# Mutating a minibinder against a YceI-like protein

Our target was a bacterial lipid/polyisoprenoid-binding YceI-like domain-containing protein: MPVTAWTIDPAHSTVLFIARHMVVARVHGRFERIAGVLRVDSEHPTQGEVEVSADTASIYTGAPERDAHLRSPDFLDAEAAPKLTFRSTGTEATGGAGFRLSGELTIRNVTKPVVFEARHTATSKDPWGNTRLIFTARATLNRSDYGIRWNKTLDNGGWLVGEKVDIELDIQAVPAAS

We started from this 65-residue minibinder: RRVTQEEFEAIFEEFVASTAAQLERDFGADSLEARFFREQVRERPDEARENFREWYDKQQAEAAQ

This is the structural model for those sequences.
């Protein structure tokens, strides 16, 4: 099968960020406005190229005051940095449906290499014959690498916000319109 | 070294009390920070313990270096 373009379906895809908060909790944030394109042969879905973007202003945690703070210059700085982007640079099969997806992640206009541990979890067909490619991917980053350093110390030795941010992707892609 | 489950629970309870008091002092009792912390510990106590244990174990490992 040839390499073709596939569009990420934002209604069935999530870009999730998870960070430790106050030691005892994990806060989940997602971006409600995402977009992306894959260039892949559907018969070899672990080999291809991808570009993903998210509107940083669309960060959602379910707490409006927290969401506003996350959009501020203390965190994502959504006015000055409206897009978070990932552009792949390579793939490496790891067996079965698994692969490593290398690329460049840009947050707050800072670009760093990142490797996602990814899987092609399914290929499905809808009743009209349209194919969906379904992937999951995970990575961890240190937010200070992107200049996101806001924090406060706790009296007993912890930090209000964790340094590590886990990223979890659930992506469904459909053939791009020709 | 290793702590018993009883020792761990005492350490966790002390962490919760001191952290709740700090958040109320620094942000106010009705702040998002203070309310969120109390809610997490009250409504999801197993998750709070698990997350604290991960952090606590990491702190002990780093202190042993």
């Amino acid at each position: 099968m040839p390499v073709t373009a596939w569009t990420i379906d934002p209604a069935h895809s999530t870009v999730l960020f998870i960070a430790r908060h106050m030691v005892v909790a994990r806060v989940h944030g997602r971006f409600e406005r995402i977009a992306g394109v894959l260039r892949v042969d559907s018969e070899h879905p672990t080999q291809g190229e991808v570009e993903v973007s998210a509107d940083t202003a669309s960060i959602y945690t379910g707490a409006p005051e927290r969401d506003a703070h996350l959009r501020s210059p203390d965190f994502l700085d959504a006015e000055a940095a409206p897009k978070l982007t990932f552009r792949s640079t390579g793939t490496e099969a790891t067996g079965g449906a698994g692969f490593r997806l290398s690329g460049e992640l840009t947050i707050r206009n800072v670009t760093k290499p990142v490797v996602f541990e990814a899987r092609h979890t399914a290929t499905s067909k809808d009743p009209w014959g349209n194919t969906r490619l379904i992937f999951t991917a995970r990575a961890t980053l240190n937010r200070s690498d992107y200049g996101i350093r806001w924090n406060k110390t706790l009296d007993n030795g912890g930090w209000l916000v964790g340094e590590k941010v886990d990223i979890e992707l659930d992506i469904q892609a459909v053939p791009a319109a020709s | 070294r290793r702590v018993t489950q009883e020792e761990f629970e005492a350490i966790f309870e002390e962490f919760v009390a001191s952290t709740a008091a700090q958040l109320e002092r620094d942000f106010g009792a009705d702040s998002l920070e203070a309310r969120f912390f109390r809610e997490q510990v009250r409504e999801r106590p197993d998750e709070a313990r698990e997350n604290f244990r991960e952090w606590y174990d990491k702190q002990q490992a780093e202190a042993a270096q």

The binder's three helices met the target at a strand-and-loop segment from Arg20 to Val27, a loop from Lys152 to Leu160, and a helical patch around Glu65 and Arg66. All structures, and all gains, losses and ties in binding, were computed rather than measured. Each candidate carried mutations made in the incumbent, the best binder so far.

## 1. Gln22Tyr/Phe36Val

In helix 1, Gln22 hydrogen-bonded to the target backbone at Thr153 and Asp155. In helix 2, Phe36 covered target His21, Met22, Ala25 and Val27. With both mutated, predicted binding stayed put.

Tyr22 lay against target Leu154 and Asp155 without those bonds, and Val36 reached only Met22. New contacts from binder Gln40 and Glu47 may have compensated. As with any tie, the incumbent stayed.

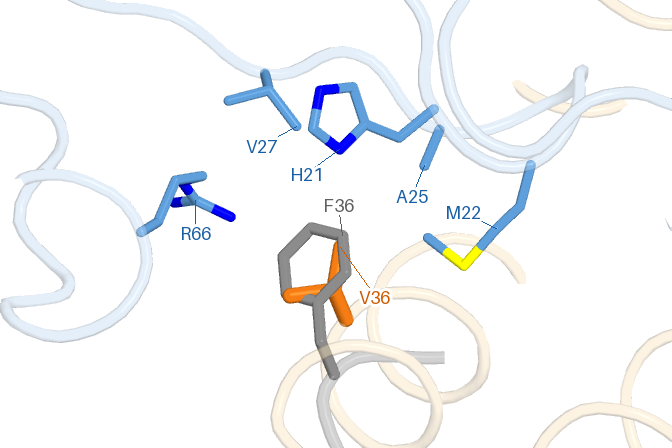
Phe36Val near target His21, Met22, Ala25 and Val27, with the old side chain gray, the new one orange and target residues blue. Each close-up shows one of several predicted models, with close polar atoms joined by dashes; only those that persist from model to model count as bonds in the text.

## 2. Phe52Asn/Glu54Tyr

In helix 3, Phe52 rested on target Val23, and Glu54 formed salt bridges with target Arg20 and Arg26. Phe52Asn/Glu54Tyr left a far weaker predicted binder.

It could not be reliably placed on the target. Losing either the hydrophobic contact or the charge pairing could have been responsible.

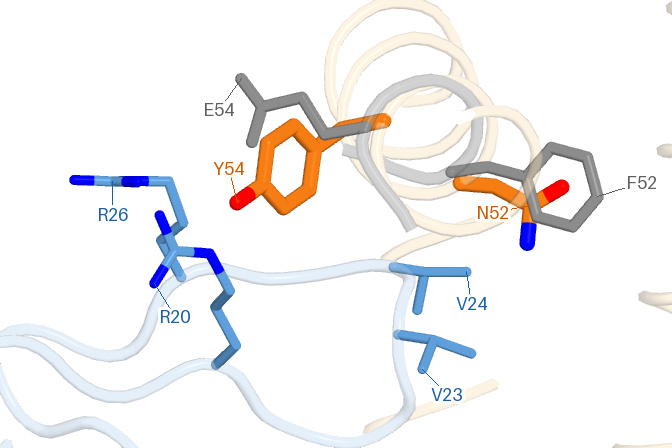
Phe52Asn/Glu54Tyr with target Arg20, Val23, Val24 and Arg26.

## 3. Ser18Thr

Ser18, in helix 1, hydrogen-bonded to target Asn156. With Ser18Thr, the modelled binder appeared to bind about as tightly.

Threonine, one methyl group larger, traded that bond for packing against the same asparagine, apparently an even exchange.

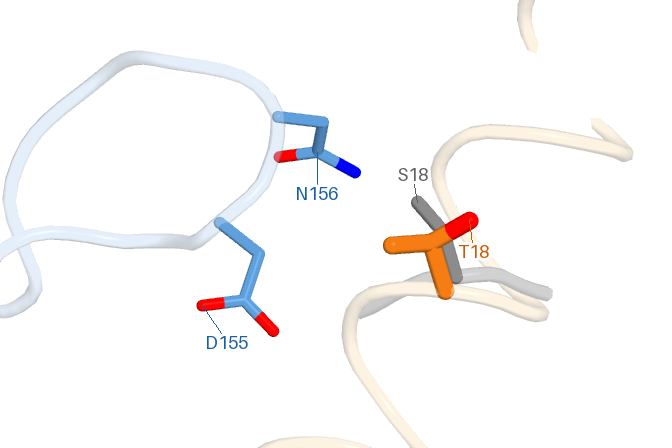
Ser18Thr beside target Asp155 and Asn156.

## 4. Phe36Trp

This mutation enlarged the ring lying over target His21, Met22, Ala25 and Val27. The computed interaction kept roughly the incumbent's strength.

Tryptophan met the same residues. Taken with the earlier valine, this suggested that side-chain size mattered little here.

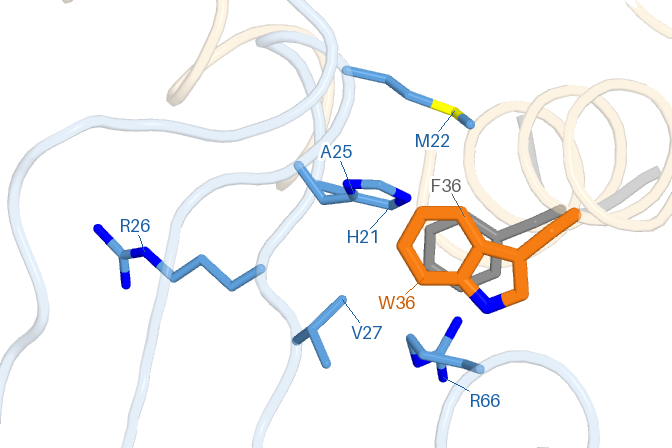
Phe36Trp with target His21, Met22, Ala25 and Val27.

## 5. Asn51Tyr

Asn51, in helix 3, hydrogen-bonded to target Arg20, Arg26 and the backbone of Val24. On mutation to tyrosine, predicted binding went down sharply.

No dependable model of the complex emerged. A bulky ring probably could neither fit where the small amide sat nor reproduce its bonds.

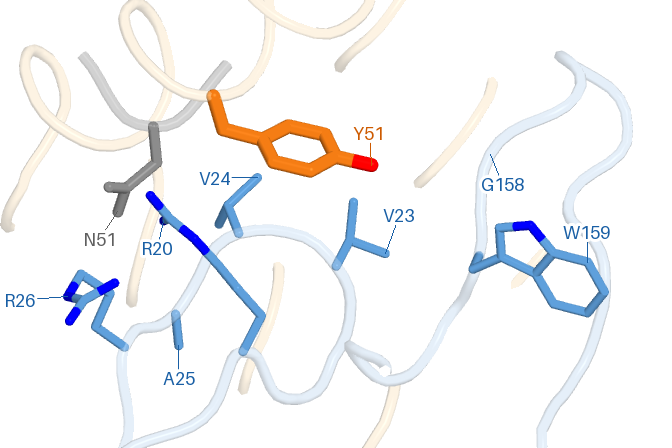
Asn51Tyr among target Arg20, Val24 and Arg26.

## 6. Leu32Ala

Leu32, in helix 2, leaned on target Glu65 and Arg66. Leu32Ala left a binder predicted to be about equally good.

Alanine only grazed Glu65, so the leucine's packing on this charged patch seemed to have contributed little.

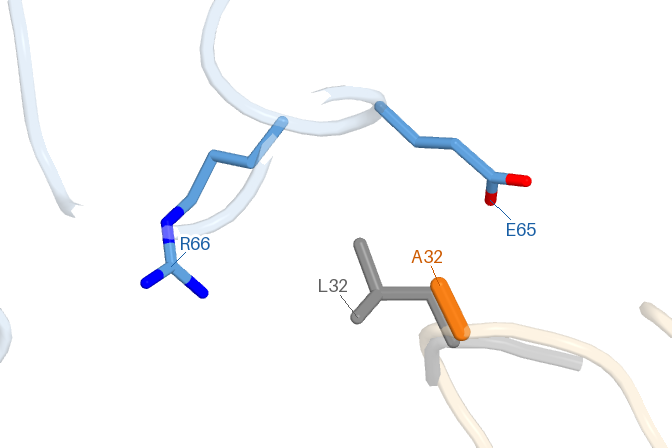
Leu32Ala opposite target Glu65 and Arg66.

## 7. Thr19Ser/Leu32Phe

Thr19, in helix 1, touched target Leu154 and hydrogen-bonded to Asn156, while Leu32 still met target Glu65 and Arg66. With Thr19Ser/Leu32Phe, the modelled binder appeared to bind more tightly, and it became the incumbent.

Ser19 kept the hydrogen bond but let go of Leu154, and Phe32 added target Ala63. Elsewhere, binder Phe15 and Phe27 gained contacts with target Gly158 and Leu160, respectively. A better fit along that loop may have helped, though neither mutation could be credited alone.

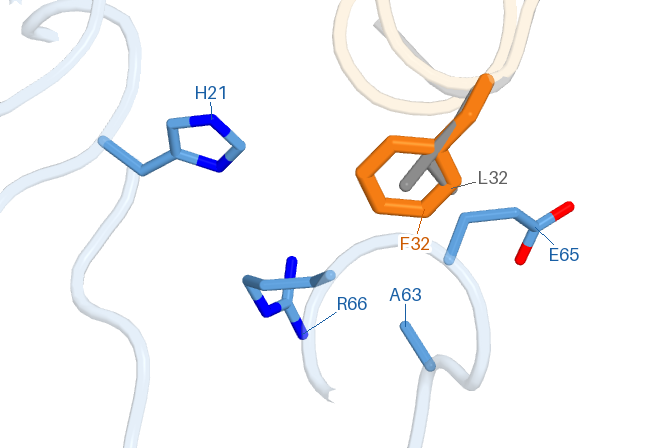
Leu32Phe with target Ala63, Glu65 and Arg66.

## 8. Lys58Glu

Lys58, in helix 3, had sat near the like-charged target Lys164 at the start, and had no steady partner in the incumbent. The Lys58Glu variant's computed interaction gained strength, and this mutation was also carried forward.

Glu58 formed a salt bridge with target Arg20, and binder Gln40 gained a hydrogen bond to the target backbone at Val24. An acid plausibly suited this positive surface better than a base did.

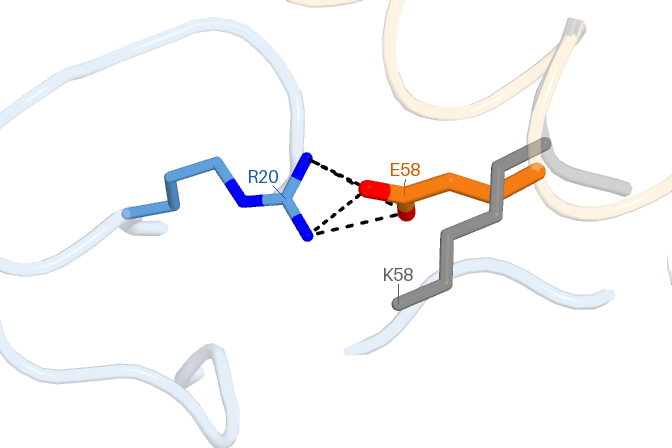
Lys58Glu beside target Arg20.

## 9. Glu33Ala/Glu58Ser

Glu33, in helix 2, lay against target Met22, and Glu58 paired with target Arg20. With both acids replaced, predicted binding went down.

Ala33 scarcely reached Met22, Ser58 found no lasting partner, and binder Gln40 lost its hold on target Val24. The broken salt bridge was a likely cause, but Glu33Ala may have contributed.

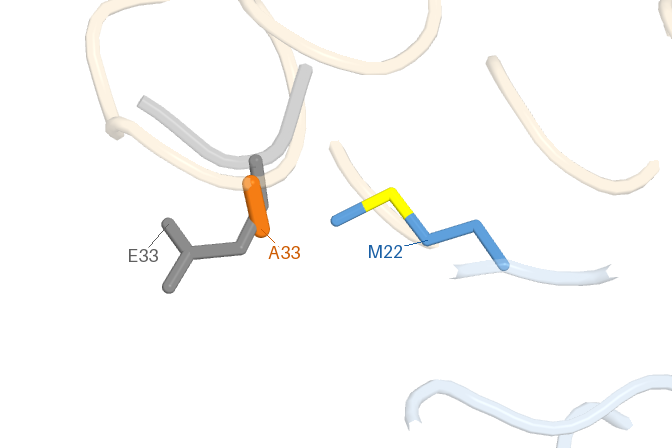
Glu33Ala beside target Met22.

## 10. Phe32Pro

Phe32 spanned target Ala63, Glu65 and Arg66. Phe32Pro left an about equally good binder, by prediction.

Proline, which often disturbs helices, merely brushed Glu65. The tie suggested that the ring's contacts were dispensable.

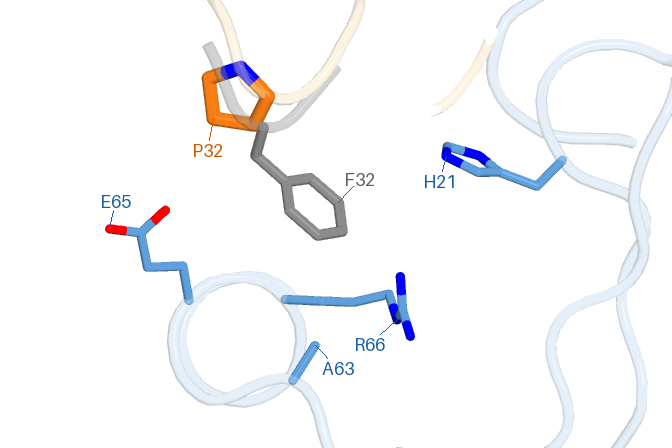
Phe32Pro with target Ala63, Glu65 and Arg66.

## 11. Phe15Leu

Phe15, in helix 1, bridged two target loops, touching Val23 in one and Asn156 and Gly158 in the other. With Phe15Leu, the modelled binder appeared to bind much less tightly.

Leucine reached only Asn156. Binder Ser18 also lost its hydrogen bond, and binder Trp55 its contact with target Trp159. Hydrophobicity alone seemed insufficient without the ring's reach and shape.

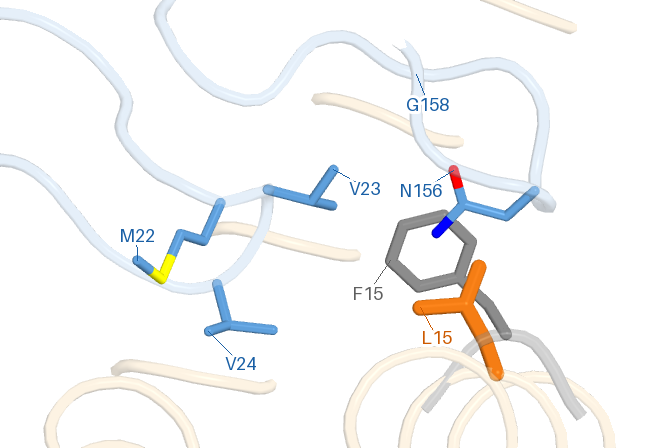
Phe15Leu among target Val23, Asn156 and Gly158.

## 12. Phe37Asp

Phe37, in helix 2, sat against target Met22 and Val24. The Phe37Asp variant's computed interaction lost a great deal of strength against the incumbent.

Aspartate kept only Met22, and binder Gln40 also came away from Val24. A short, charged side chain was probably a poor match for these nonpolar residues.

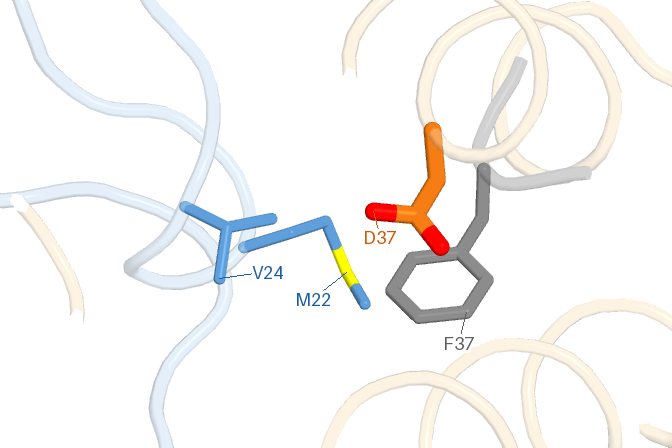
Phe37Asp with target Met22 and Val24.

## 13. Phe37Arg

Next, arginine replaced that same ring on target Met22 and Val24. Predicted binding fell steeply.

Arginine reached both residues, although binder Ser19 and Gln40 lost hydrogen bonds. Since both charges fared badly, the likely lesson was that this patch needed a nonpolar partner, and contact alone was not enough.

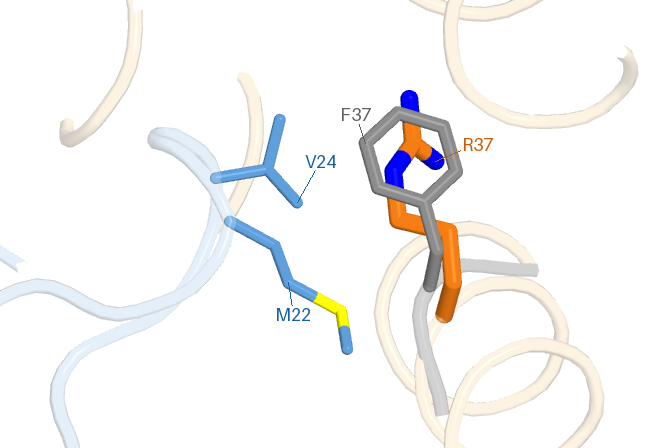
Phe37Arg with target Met22 and Val24.

## 14. Phe27Leu

Phe27, in helix 1, rested against target Lys152 and Leu160. Phe27Leu left a binder expected to be about as good.

Leucine made only glancing contact with Lys152, so this ring apparently added little.

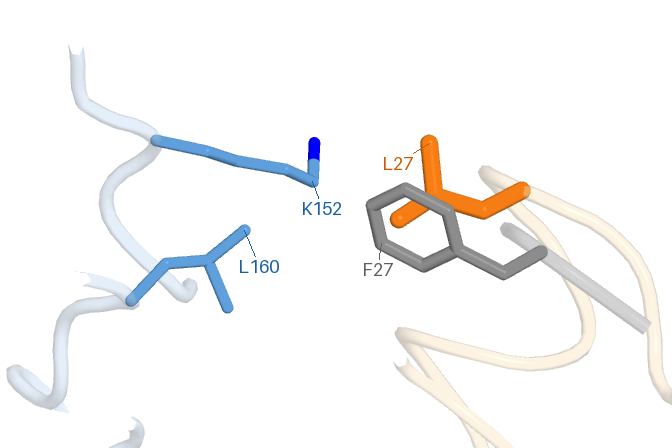
Phe27Leu near target Lys152 and Leu160.

## 15. Phe32Met

Here a flexible chain replaced the ring facing target Ala63, Glu65 and Arg66. With Phe32Met, the modelled binder appeared to hold on about as tightly.

Methionine kept Glu65 and Arg66 but lost Ala63. This position's tolerance hinted that Thr19Ser mattered in candidate 7, although it was never tried alone.

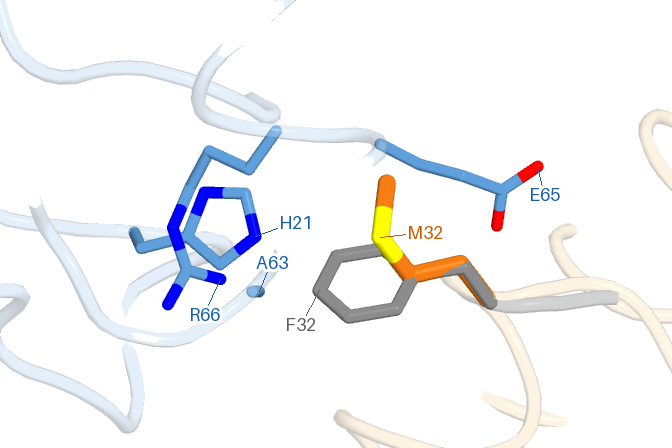
Phe32Met with target Ala63, Glu65 and Arg66.

## What the target asked of a binder

The best design was candidate 8, carrying Thr19Ser/Leu32Phe/Lys58Glu: RRVTQEEFEAIFEEFVASSAAQLERDFGADSFEARFFREQVRERPDEARENFREWYDEQQAEAAQ

Its interface was modelled with confidence, and it was predicted to bind far better than the starting design.

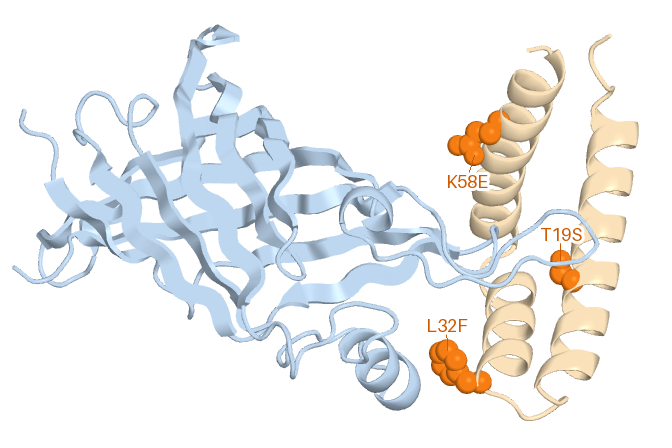
The final complex, with the target pale blue, the binder pale orange and side chains that differ from the start as orange spheres.

The predictions favored a hydrophobic center, with phenylalanines at binder positions 15 and 37 against target Met22, Val23 and Val24. Beside it, they favored a small amide at 51, bonded to the target backbone, and an acid at 58 facing target Arg20. Binder Phe52 and Glu54, the latter paired with target Arg26, seemed worth keeping, though they were only changed together. Small hydroxyl side chains at 18 and 19 suited target Asn156, while binder positions 27, 32 and 36 tolerated the substitutions tried.

The changes to avoid, by these predictions, were a smaller side chain at 15, a charge at 37 and a bulky ring at 51.